Interface changes in an antibody Fv designed against a DUF4248 protein

The target, a DUF4248 domain-containing protein from Bacteroidota: MMPIIFDDEQLPKVKAYYKYELAEMYCVCTKTFSAWIHMYFEELQQFGYTKHTKLLRPEIVKFLFERLGEP

The starting Fv: VH: EVQLVQSGAEVKKPGSSVKVSCKASGYIDSIPILSWVRQAPGQGLEWMGEINNLLDTTYYAQKFQGRVTITADESTSTAYMELSSLRSEDTAVYYCARTVSVRTKALGYWGQGTLVTVSS VL: NFMLTQPHSVSESPGKTVTISCTRSSGSIRSGAVQWYQQRPGSAPTTVIYRNSNRFSGVPDRFSGSIDSSSNSASLTISGLKTEDEADYYCQSYDSSINYLVFGGGTKLTVL

A model of the two together, with the target as the first chain:
């Protein structure tokens, strides 16, 4: 298990991310992260989310940080 | 916007068990990762364990291993902590708290606390 | 395994600035982000600072957090002290090697 080094300047911002980028920030694989997103699929549809979405818009990212917790 | 409401105070005899509930409500009523923290009278905060519903894992502090069970019922947005084989030194206020930063394990929303008194 | 050590108590006058330290016993302070919690008498803890220096929602900007690698410590600084700041303060970090949340012993802040 590698140690985590934290810096104030590394606080994740609410902006657009690809799914794989957020998965890396949460330290899980993209398949696992997609499964977490799917738990909120019905709510995310209001933001235009589909199962084919790869780029997550800022409003989706904000929603996920609120529901999952920040990475 | 997030509230964690815990069950009421309990008085227990040594050797018995207690099960404390923690219900999420408000705008965000899911409990992805939740910790239980206790505080004996006049003492500091002591972590007991966490349930991680994202990874389907449960972790317990070694001190409580074998005596504590943490569970969750997602259909009612309620988590539970059960502590068995109670002793007088288990007298404490028991808090649930939601993890708000997944990698740092920062806690963000705390329940009001549940006093458990263990007396003969 | 590491411990977080805080002074037992600190006191300071209203309007002044106080700093509460939190020293990590082994491994780098940077290896686990530091959180700070406030607990007023008779109340549940509330989160003040997370991820070393970020204020939790609703926390006044007179509360700040920092870390110092040379002393292997974190600090909570409260400027413009108010009597309502009188509380116990706990630092916390995560030990990922044993999946354990480490709390400091707590610091009682008295505002006189």
């Amino acid at each position: 298990m590698m140690p985590i080094i934290f810096d104030d300047e590394q606080l994740p911002k609410v902006k657009a991310y690809y799914k794989y980028e957020l998965a890396e920030m949460y330290c899980v694989c993209t398949k696992t992260f997609s499964a977490w997103i799917h738990m909120y699929f019905e709510e995310l549809q209001q933001f235009g989310y589909t199962k084919h979405t790869k780029l997550l818009r800022p409003e989706i990212v904000k929603f996920l940080f609120e529901r999952l917790g920040e990475p | 916007e997030v509230q964690l409401v815990q069950s009421g105070a309990e008085v227990k005899k040594p050797g018995s068990s207690v099960k404390v509930s923690c219900k999420a409500s408000g705008y965000i009523d899911s409990i992805p990762i939740l910790s239980w923290v206790r505080q004996a009278p006049g003492q500091g905060l002591e972590w007991m364990g966490e349930i991680n519903n994202l990874l389907d894992t449960t972790y317990y502090a070694q001190k409580f291993q074998g005596r504590v069970t943490i569970t969750a019922d997602e259909s009612t947005s309620t988590a539970y902590m059960e502590l068995s084989s109670l002793r007088s030194e288990d007298t404490a206020v028991y808090y649930c708290a939601r993890t708000v930063s997944v990698r740092t394990k920062a806690l963000g929303y705390w329940g009001q606390g549940t006093l458990v008194t263990v007396s003969s | 395994n590491f411990m977080l050590t805080q002074p037992h108590s600190v006191s300071e006058s209203p309007g002044k600035t106080v700093t509460i330290s939190c020293t990590r016993s082994s491994g780098s302070i940077r290896s686990g982000a530091v959180q700070w919690y406030q607990q007023r008498p008779g109340s549940a803890p509330t989160t003040v600072i997370y991820r070393n220096s970020n204020r939790f929602s609703g926390v006044p900007d007179r509360f700040s957090g920092s870390i110092d690698s040379s002393s292997n410590s974190a600090s909570l600084t409260i400027s413009g002290l108010k009597t309502e700041d009188e509380a116990d303060y706990y630092c916390q970090s995560y030990d990922s090697s044993i999946n354990y949340l480490v709390f400091g012993g707590g610091t009682k802040l008295t505002v006189l």

The site combines a helical surface, including Tyr26, Trp36, Met39, Arg67 and Leu68, with loops near both termini, from Phe6 to Pro12 and from Gly69 to Pro71. The heavy chain covers the helices and pairs its CDR-H3 backbone with Glu70, while the light chain meets the terminal loops.

Binder residues carry H: or L: for the heavy or light chain, and target residues have no prefix. Numbering is sequential along each chain. All structures and binding effects here are computed, and would need confirming by experiment.

1. The change L:R51Q replaces a CDR-L2 arginine that lies against Leu11 and hydrogen-bonds to the backbone of Pro71. The variant is a poorer predicted binder, so the starting design remains the running best. Glutamine touches Phe6 and Leu11 but loses the hydrogen bond. Arginine's reach and positive charge probably suit the target's acidic C-terminal end better.

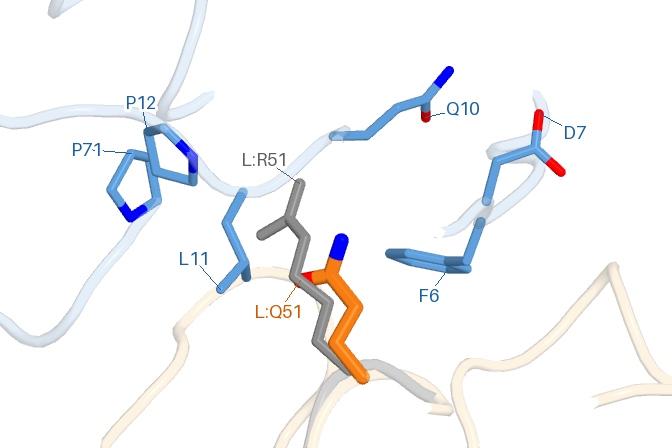
L:R51Q, with the old side chain in gray, the new one in orange, and target residues including Phe6, Leu11 and Pro71 in blue. Dashes in these pictures mark polar contacts in a single prediction; the text counts only contacts that most of the models share.

2. Further along CDR-L2, L:N54Y replaces an asparagine that touches Leu11. This is a predicted gain and becomes the running best. Tyrosine lies against both Gln10 and Leu11, and elsewhere H:Arg103 meets Asp8 and L:Arg30 forms a salt bridge with Glu9. The larger side chain may help seat the N-terminal loop against the antibody.

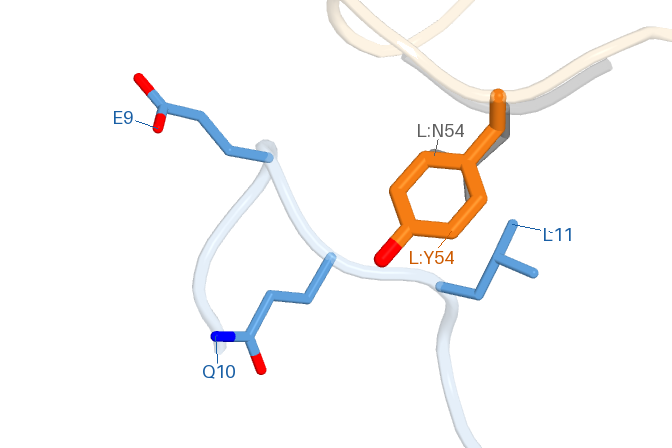
L:N54Y beside Glu9, Gln10 and Leu11.

3. In CDR-H2, H:T58I alters a threonine with no lasting contact with the target. Predicted binding is essentially unchanged, and the threonine stays. Isoleucine makes no lasting contact either, so its added hydrophobic surface presumably has nothing on the target to cover.

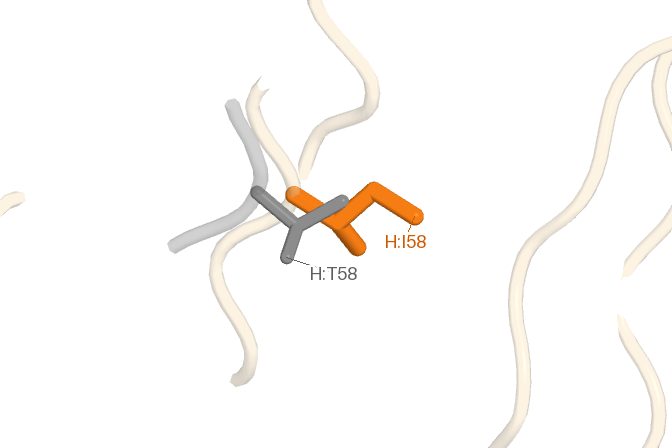
H:T58I, with no target residue near enough to draw.

4. H:S101T adds a methyl group to a CDR-H3 serine that hydrogen-bonds to the Pro71 backbone. By the model, this variant is more likely to bind, and the change is kept. Threonine actually loses that bond and only grazes Glu70 and Pro71. Its neighbours rearrange, with H:Val102 trading Pro71 for Gly69 and H:Arg103 trading Phe6 for Tyr26. Threonine's own contacts do not explain the gain, but its β-branch may favor a better-fitting loop conformation.

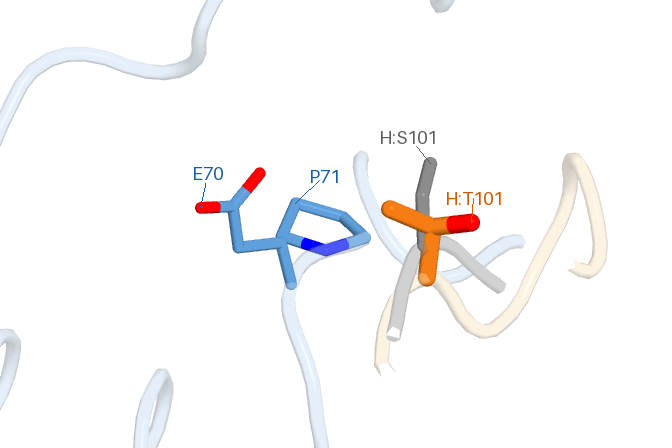
H:S101T next to Glu70 and Pro71.

5. Two changes come together, H:I28T and L:A33I. In the running best, H:Ile28 of CDR-H1 rests against Glu66 and Arg67, while L:Ala33 of CDR-L1 has no consistent partner. The result is a better predicted binder, and both changes carry forward. H:Thr28 lets go of the target, whereas L:Ile33 reaches Asp8 and Glu9. L:Asn52 gains a hydrogen bond to Glu9, and H:Arg103 loses one to the Met25 backbone. Closer packing on the N-terminal loop is a plausible cause, although this variant cannot divide the credit.

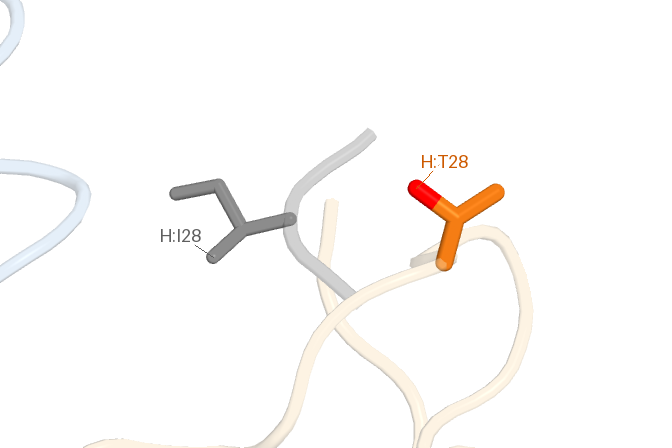
H:I28T, with the old binder laid onto the new pose and no target residue close enough to draw.

6. H:L54V shortens a CDR-H2 leucine that sits among Trp36, Met39 and Leu68 and makes a backbone hydrogen bond to Trp36. A predicted loss follows, and leucine is retained. Valine still touches Trp36 and Met39 but loses Leu68 and the hydrogen bond. H:Val102 and H:Arg103 also reverse the contact swaps of variant 4. This hydrophobic patch seems to need leucine's length to span it.

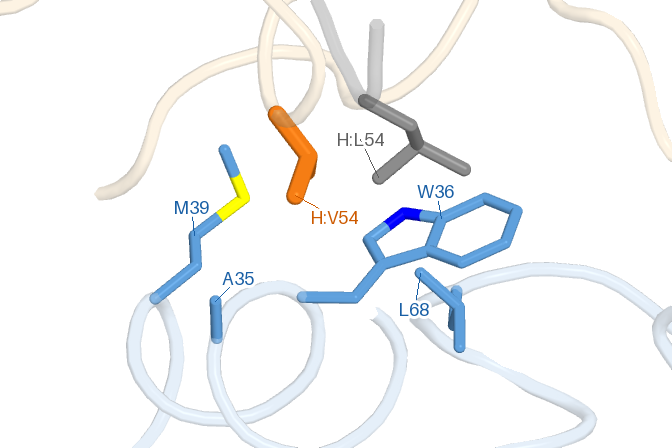
H:L54V among Ala35, Trp36, Met39 and Leu68.

7. H:S30R puts a long, charged side chain in place of a CDR-H1 serine that has no regular hold on the target. The variant is about as likely to bind, by the model, and is not adopted. Arginine does reach Met39, but a flexible side chain may give up about as much in freedom as it earns from such a contact.

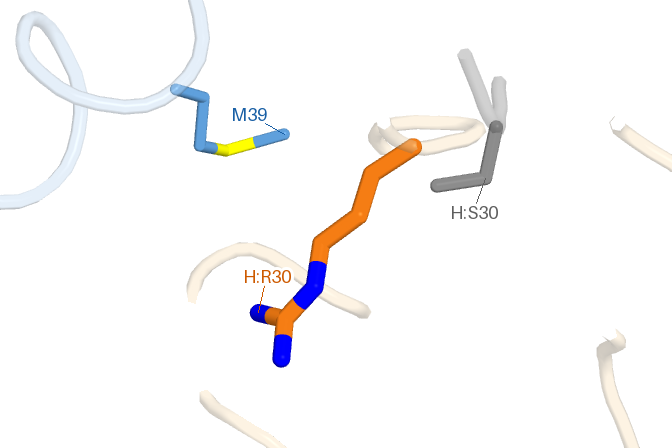
H:S30R near Met39.

8. Also in CDR-H1, H:P32V replaces a proline lying against Leu68. There is no clear predicted gain or loss, so the running best stands. Valine keeps the Leu68 contact, while H:Arg98 loses its hydrogen bond to the Glu66 backbone. Either small nonpolar side chain appears adequate here.

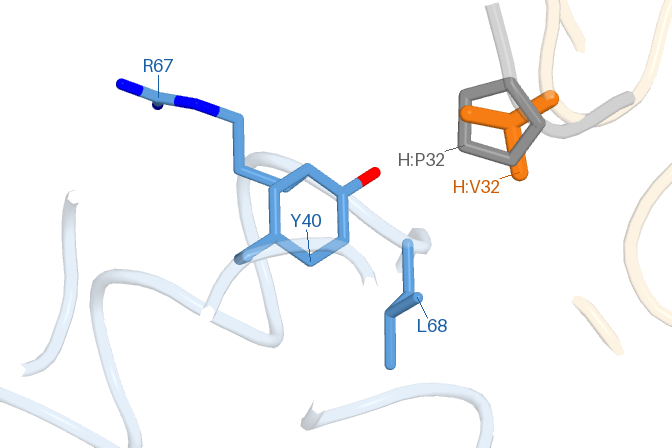
H:P32V with Tyr40, Arg67 and Leu68.

9. L:Y54R exchanges the tyrosine from variant 2, which now hydrogen-bonds to Gln10 as well as touching Gln10 and Leu11. Predicted binding holds level, and tyrosine stays. Arginine keeps Leu11 and hydrogen-bonds to the Glu9 backbone instead. The position seems to reward a long side chain that can both pack and hydrogen-bond, whether or not it is aromatic.

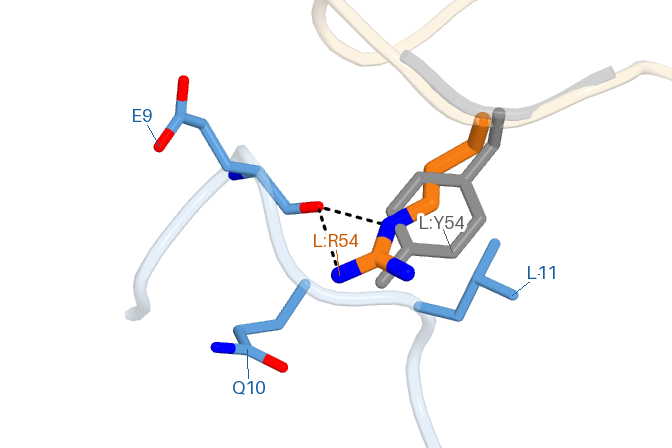
L:Y54R alongside Glu9, Gln10 and Leu11.

10. H:Y27H puts a smaller ring into CDR-H1. This tyrosine hydrogen-bonds to Arg67 in the starting design but only brushes it in the running best. The variant is a comparable predicted binder and is not carried forward. Histidine's contact with Arg67 is just as marginal, which suggests that neither ring contributes much in this pose.

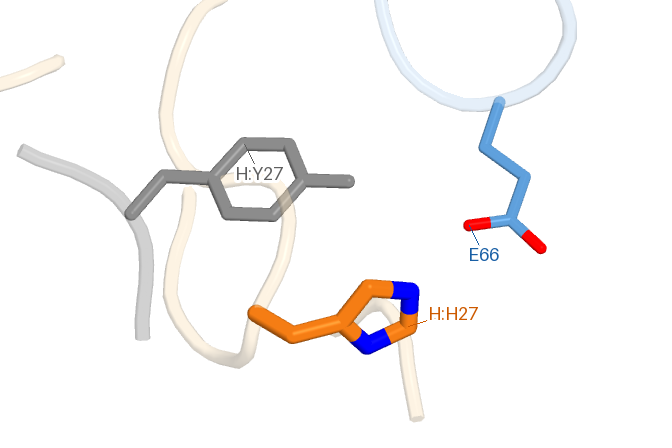
H:Y27H near Glu66, with the old binder laid onto the new pose.

11. H:D29E lengthens a CDR-H1 aspartate that forms a salt bridge with Arg67 but also lies near the negatively charged Glu43. The prediction hardly moves, and aspartate remains. Glutamate only skims Arg67 and is no longer close to Glu43, so the lost attraction and the relieved repulsion may roughly cancel.

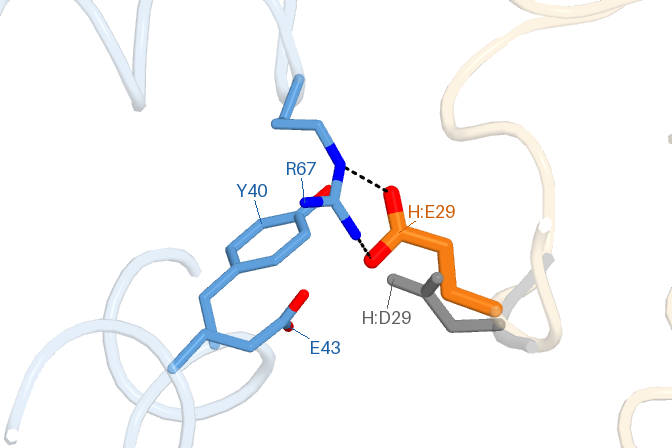
H:D29E with Tyr40, Glu43 and Arg67.

12. This variant combines H:V102Y with L:R51T. H:Val102 in CDR-H3 fits against Tyr26 and Gly69 and pairs its backbone with that of Glu70. L:Arg51 by now touches Phe6, Glu9 and Leu11, hydrogen-bonds to the backbones of Asp8 and Pro71, and forms a salt bridge with Glu70. The pair gives a large predicted loss, and neither change is kept. The model finds no reliable placement, so new contacts cannot be read. Tyrosine may be too bulky for the valine's space, and threonine lacks arginine's reach and charge, but their effects cannot be separated.

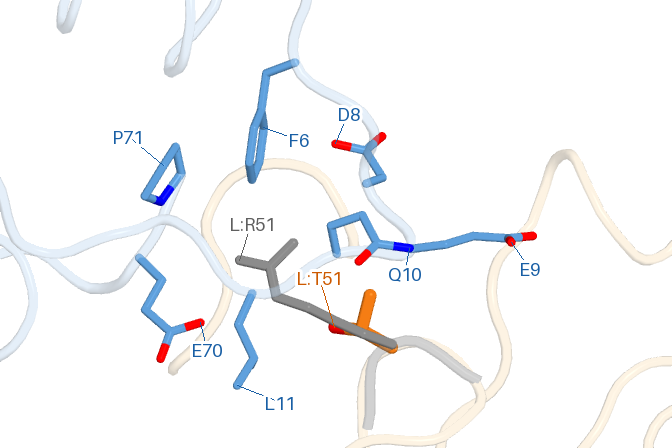
L:R51T, with the variant laid onto the earlier design's pose, near Asp8, Glu9, Leu11, Glu70 and Pro71.

13. H:R103Y replaces the CDR-H3 arginine that forms a salt bridge with Asp8 and lies along Tyr26, Cys27 and Pro71. This is a far poorer predicted binder, leaving the running best in place. Tyrosine holds only Tyr26, through packing and a hydrogen bond to its backbone. H:Thr104 also loses Asp8, and L:Ile33 loses both Asp8 and Glu9. The arginine probably ties the acidic N-terminal loop to the rest of the site, which a neutral ring does poorly.

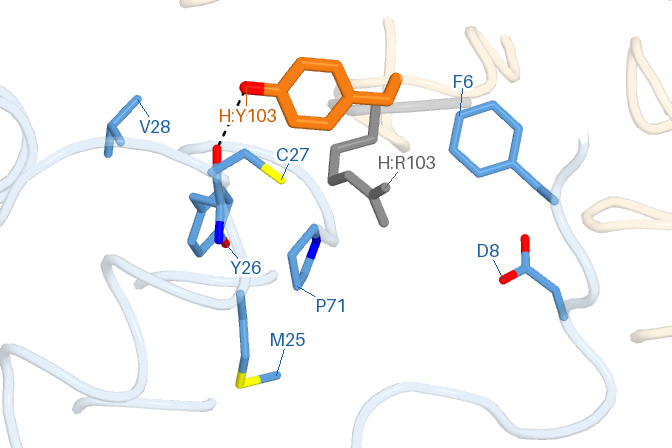
H:R103Y amid Asp8, Tyr26, Cys27 and Pro71.

14. L:I33A and L:Y54R together replace the isoleucine resting on Asp8 and Glu9 and the tyrosine engaging Gln10 and Leu11. By the model, the variant is less likely to bind, and it is set aside. L:Ala33 touches Phe6, while L:Arg54 keeps Leu11 and forms a salt bridge with Glu70. CDR-H3 gains hydrogen bonds to the backbones of Met25 and Pro71, but H:Arg103 and H:Thr104 lose Asp8, and H:Leu54 loses Met39. Because L:Y54R alone is neutral, the loss points to L:I33A, at least alongside that arginine. Isoleucine's bulk may keep Asp8 within reach of CDR-H3.

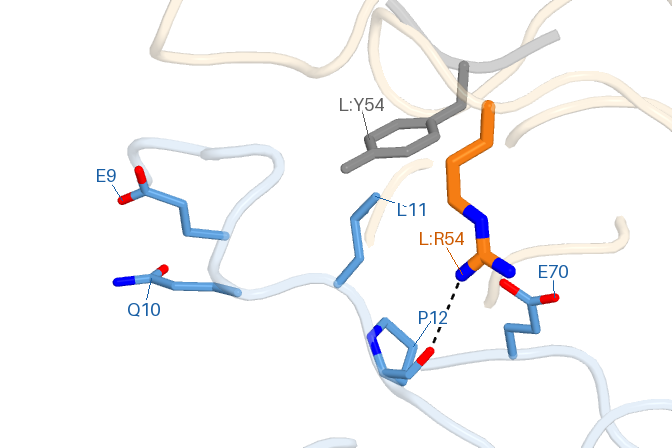
L:Y54R with Glu9, Gln10, Leu11, Pro12 and Glu70.

15. H:P32K is paired with H:R103G, replacing the proline on Leu68 and the arginine that links Asp8 with Tyr26, Cys27 and Pro71. The predicted loss is large, and the running best is unchanged. The modelled complex is too uncertain to assign contacts. Removing the arginine side chain is a likely cause, given variant 13, but a charged lysine beside Leu68 could also contribute.

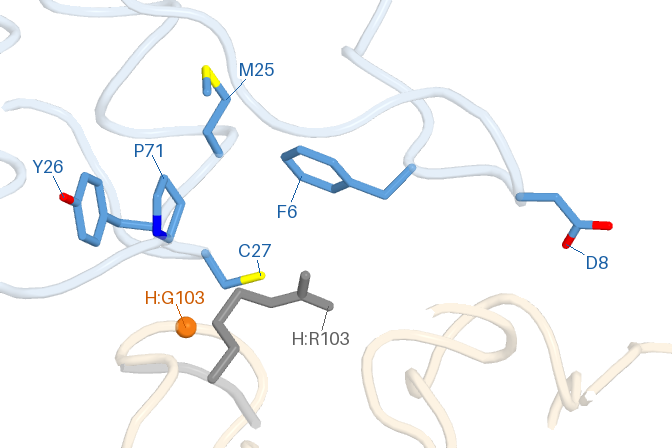
H:R103G near Asp8, Tyr26, Cys27 and Pro71.

The overall best is variant 5, which carries H:I28T, H:S101T, L:A33I and L:N54Y. It is a far better predicted binder than the starting design, and its interface is modelled with confidence.

Its sequences: VH: EVQLVQSGAEVKKPGSSVKVSCKASGYTDSIPILSWVRQAPGQGLEWMGEINNLLDTTYYAQKFQGRVTITADESTSTAYMELSSLRSEDTAVYYCARTVTVRTKALGYWGQGTLVTVSS VL: NFMLTQPHSVSESPGKTVTISCTRSSGSIRSGIVQWYQQRPGSAPTTVIYRNSYRFSGVPDRFSGSIDSSSNSASLTISGLKTEDEADYYCQSYDSSINYLVFGGGTKLTVL

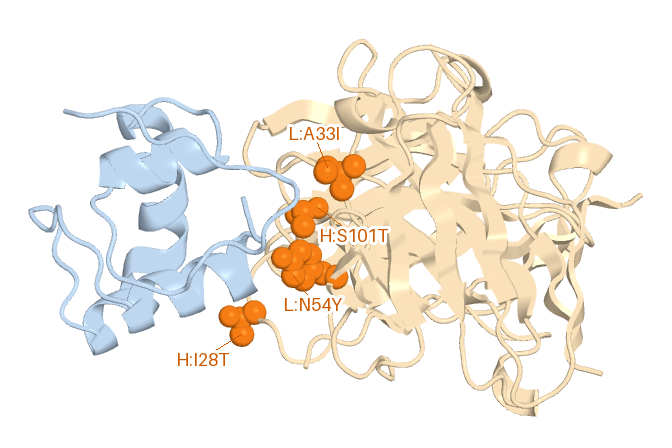
The whole final complex, with the target in pale blue, the binder in pale orange and the side chains that differ from the start as orange spheres.

The predictions favor a binder that holds both of the target's acidic terminal loops. Long, positive side chains suit this task, with H:Arg103 reaching Asp8 and L:Arg51 reaching Glu70 and Pro71. Around them, the model prefers isoleucine to alanine at L:33 and a long hydrogen-bonding residue at L:54, either tyrosine or arginine. In CDR-H3, H:Val100 and H:Val102 pair their backbones with Glu70, and threonine is preferred to serine between them. On the helical surface, H:Leu54 spans Trp36, Met39 and Leu68, supported by a small nonpolar residue at H:32.

The predictions argue against replacing H:Arg103 or L:Arg51 with neutral residues and against shortening H:Leu54. A bulky ring at H:102 and a charge at H:32 are also suspect, though each is seen only in a double change. The substitutions tried at H:27, H:29, H:30 and H:58 leave predicted binding about the same, even when they add a contact.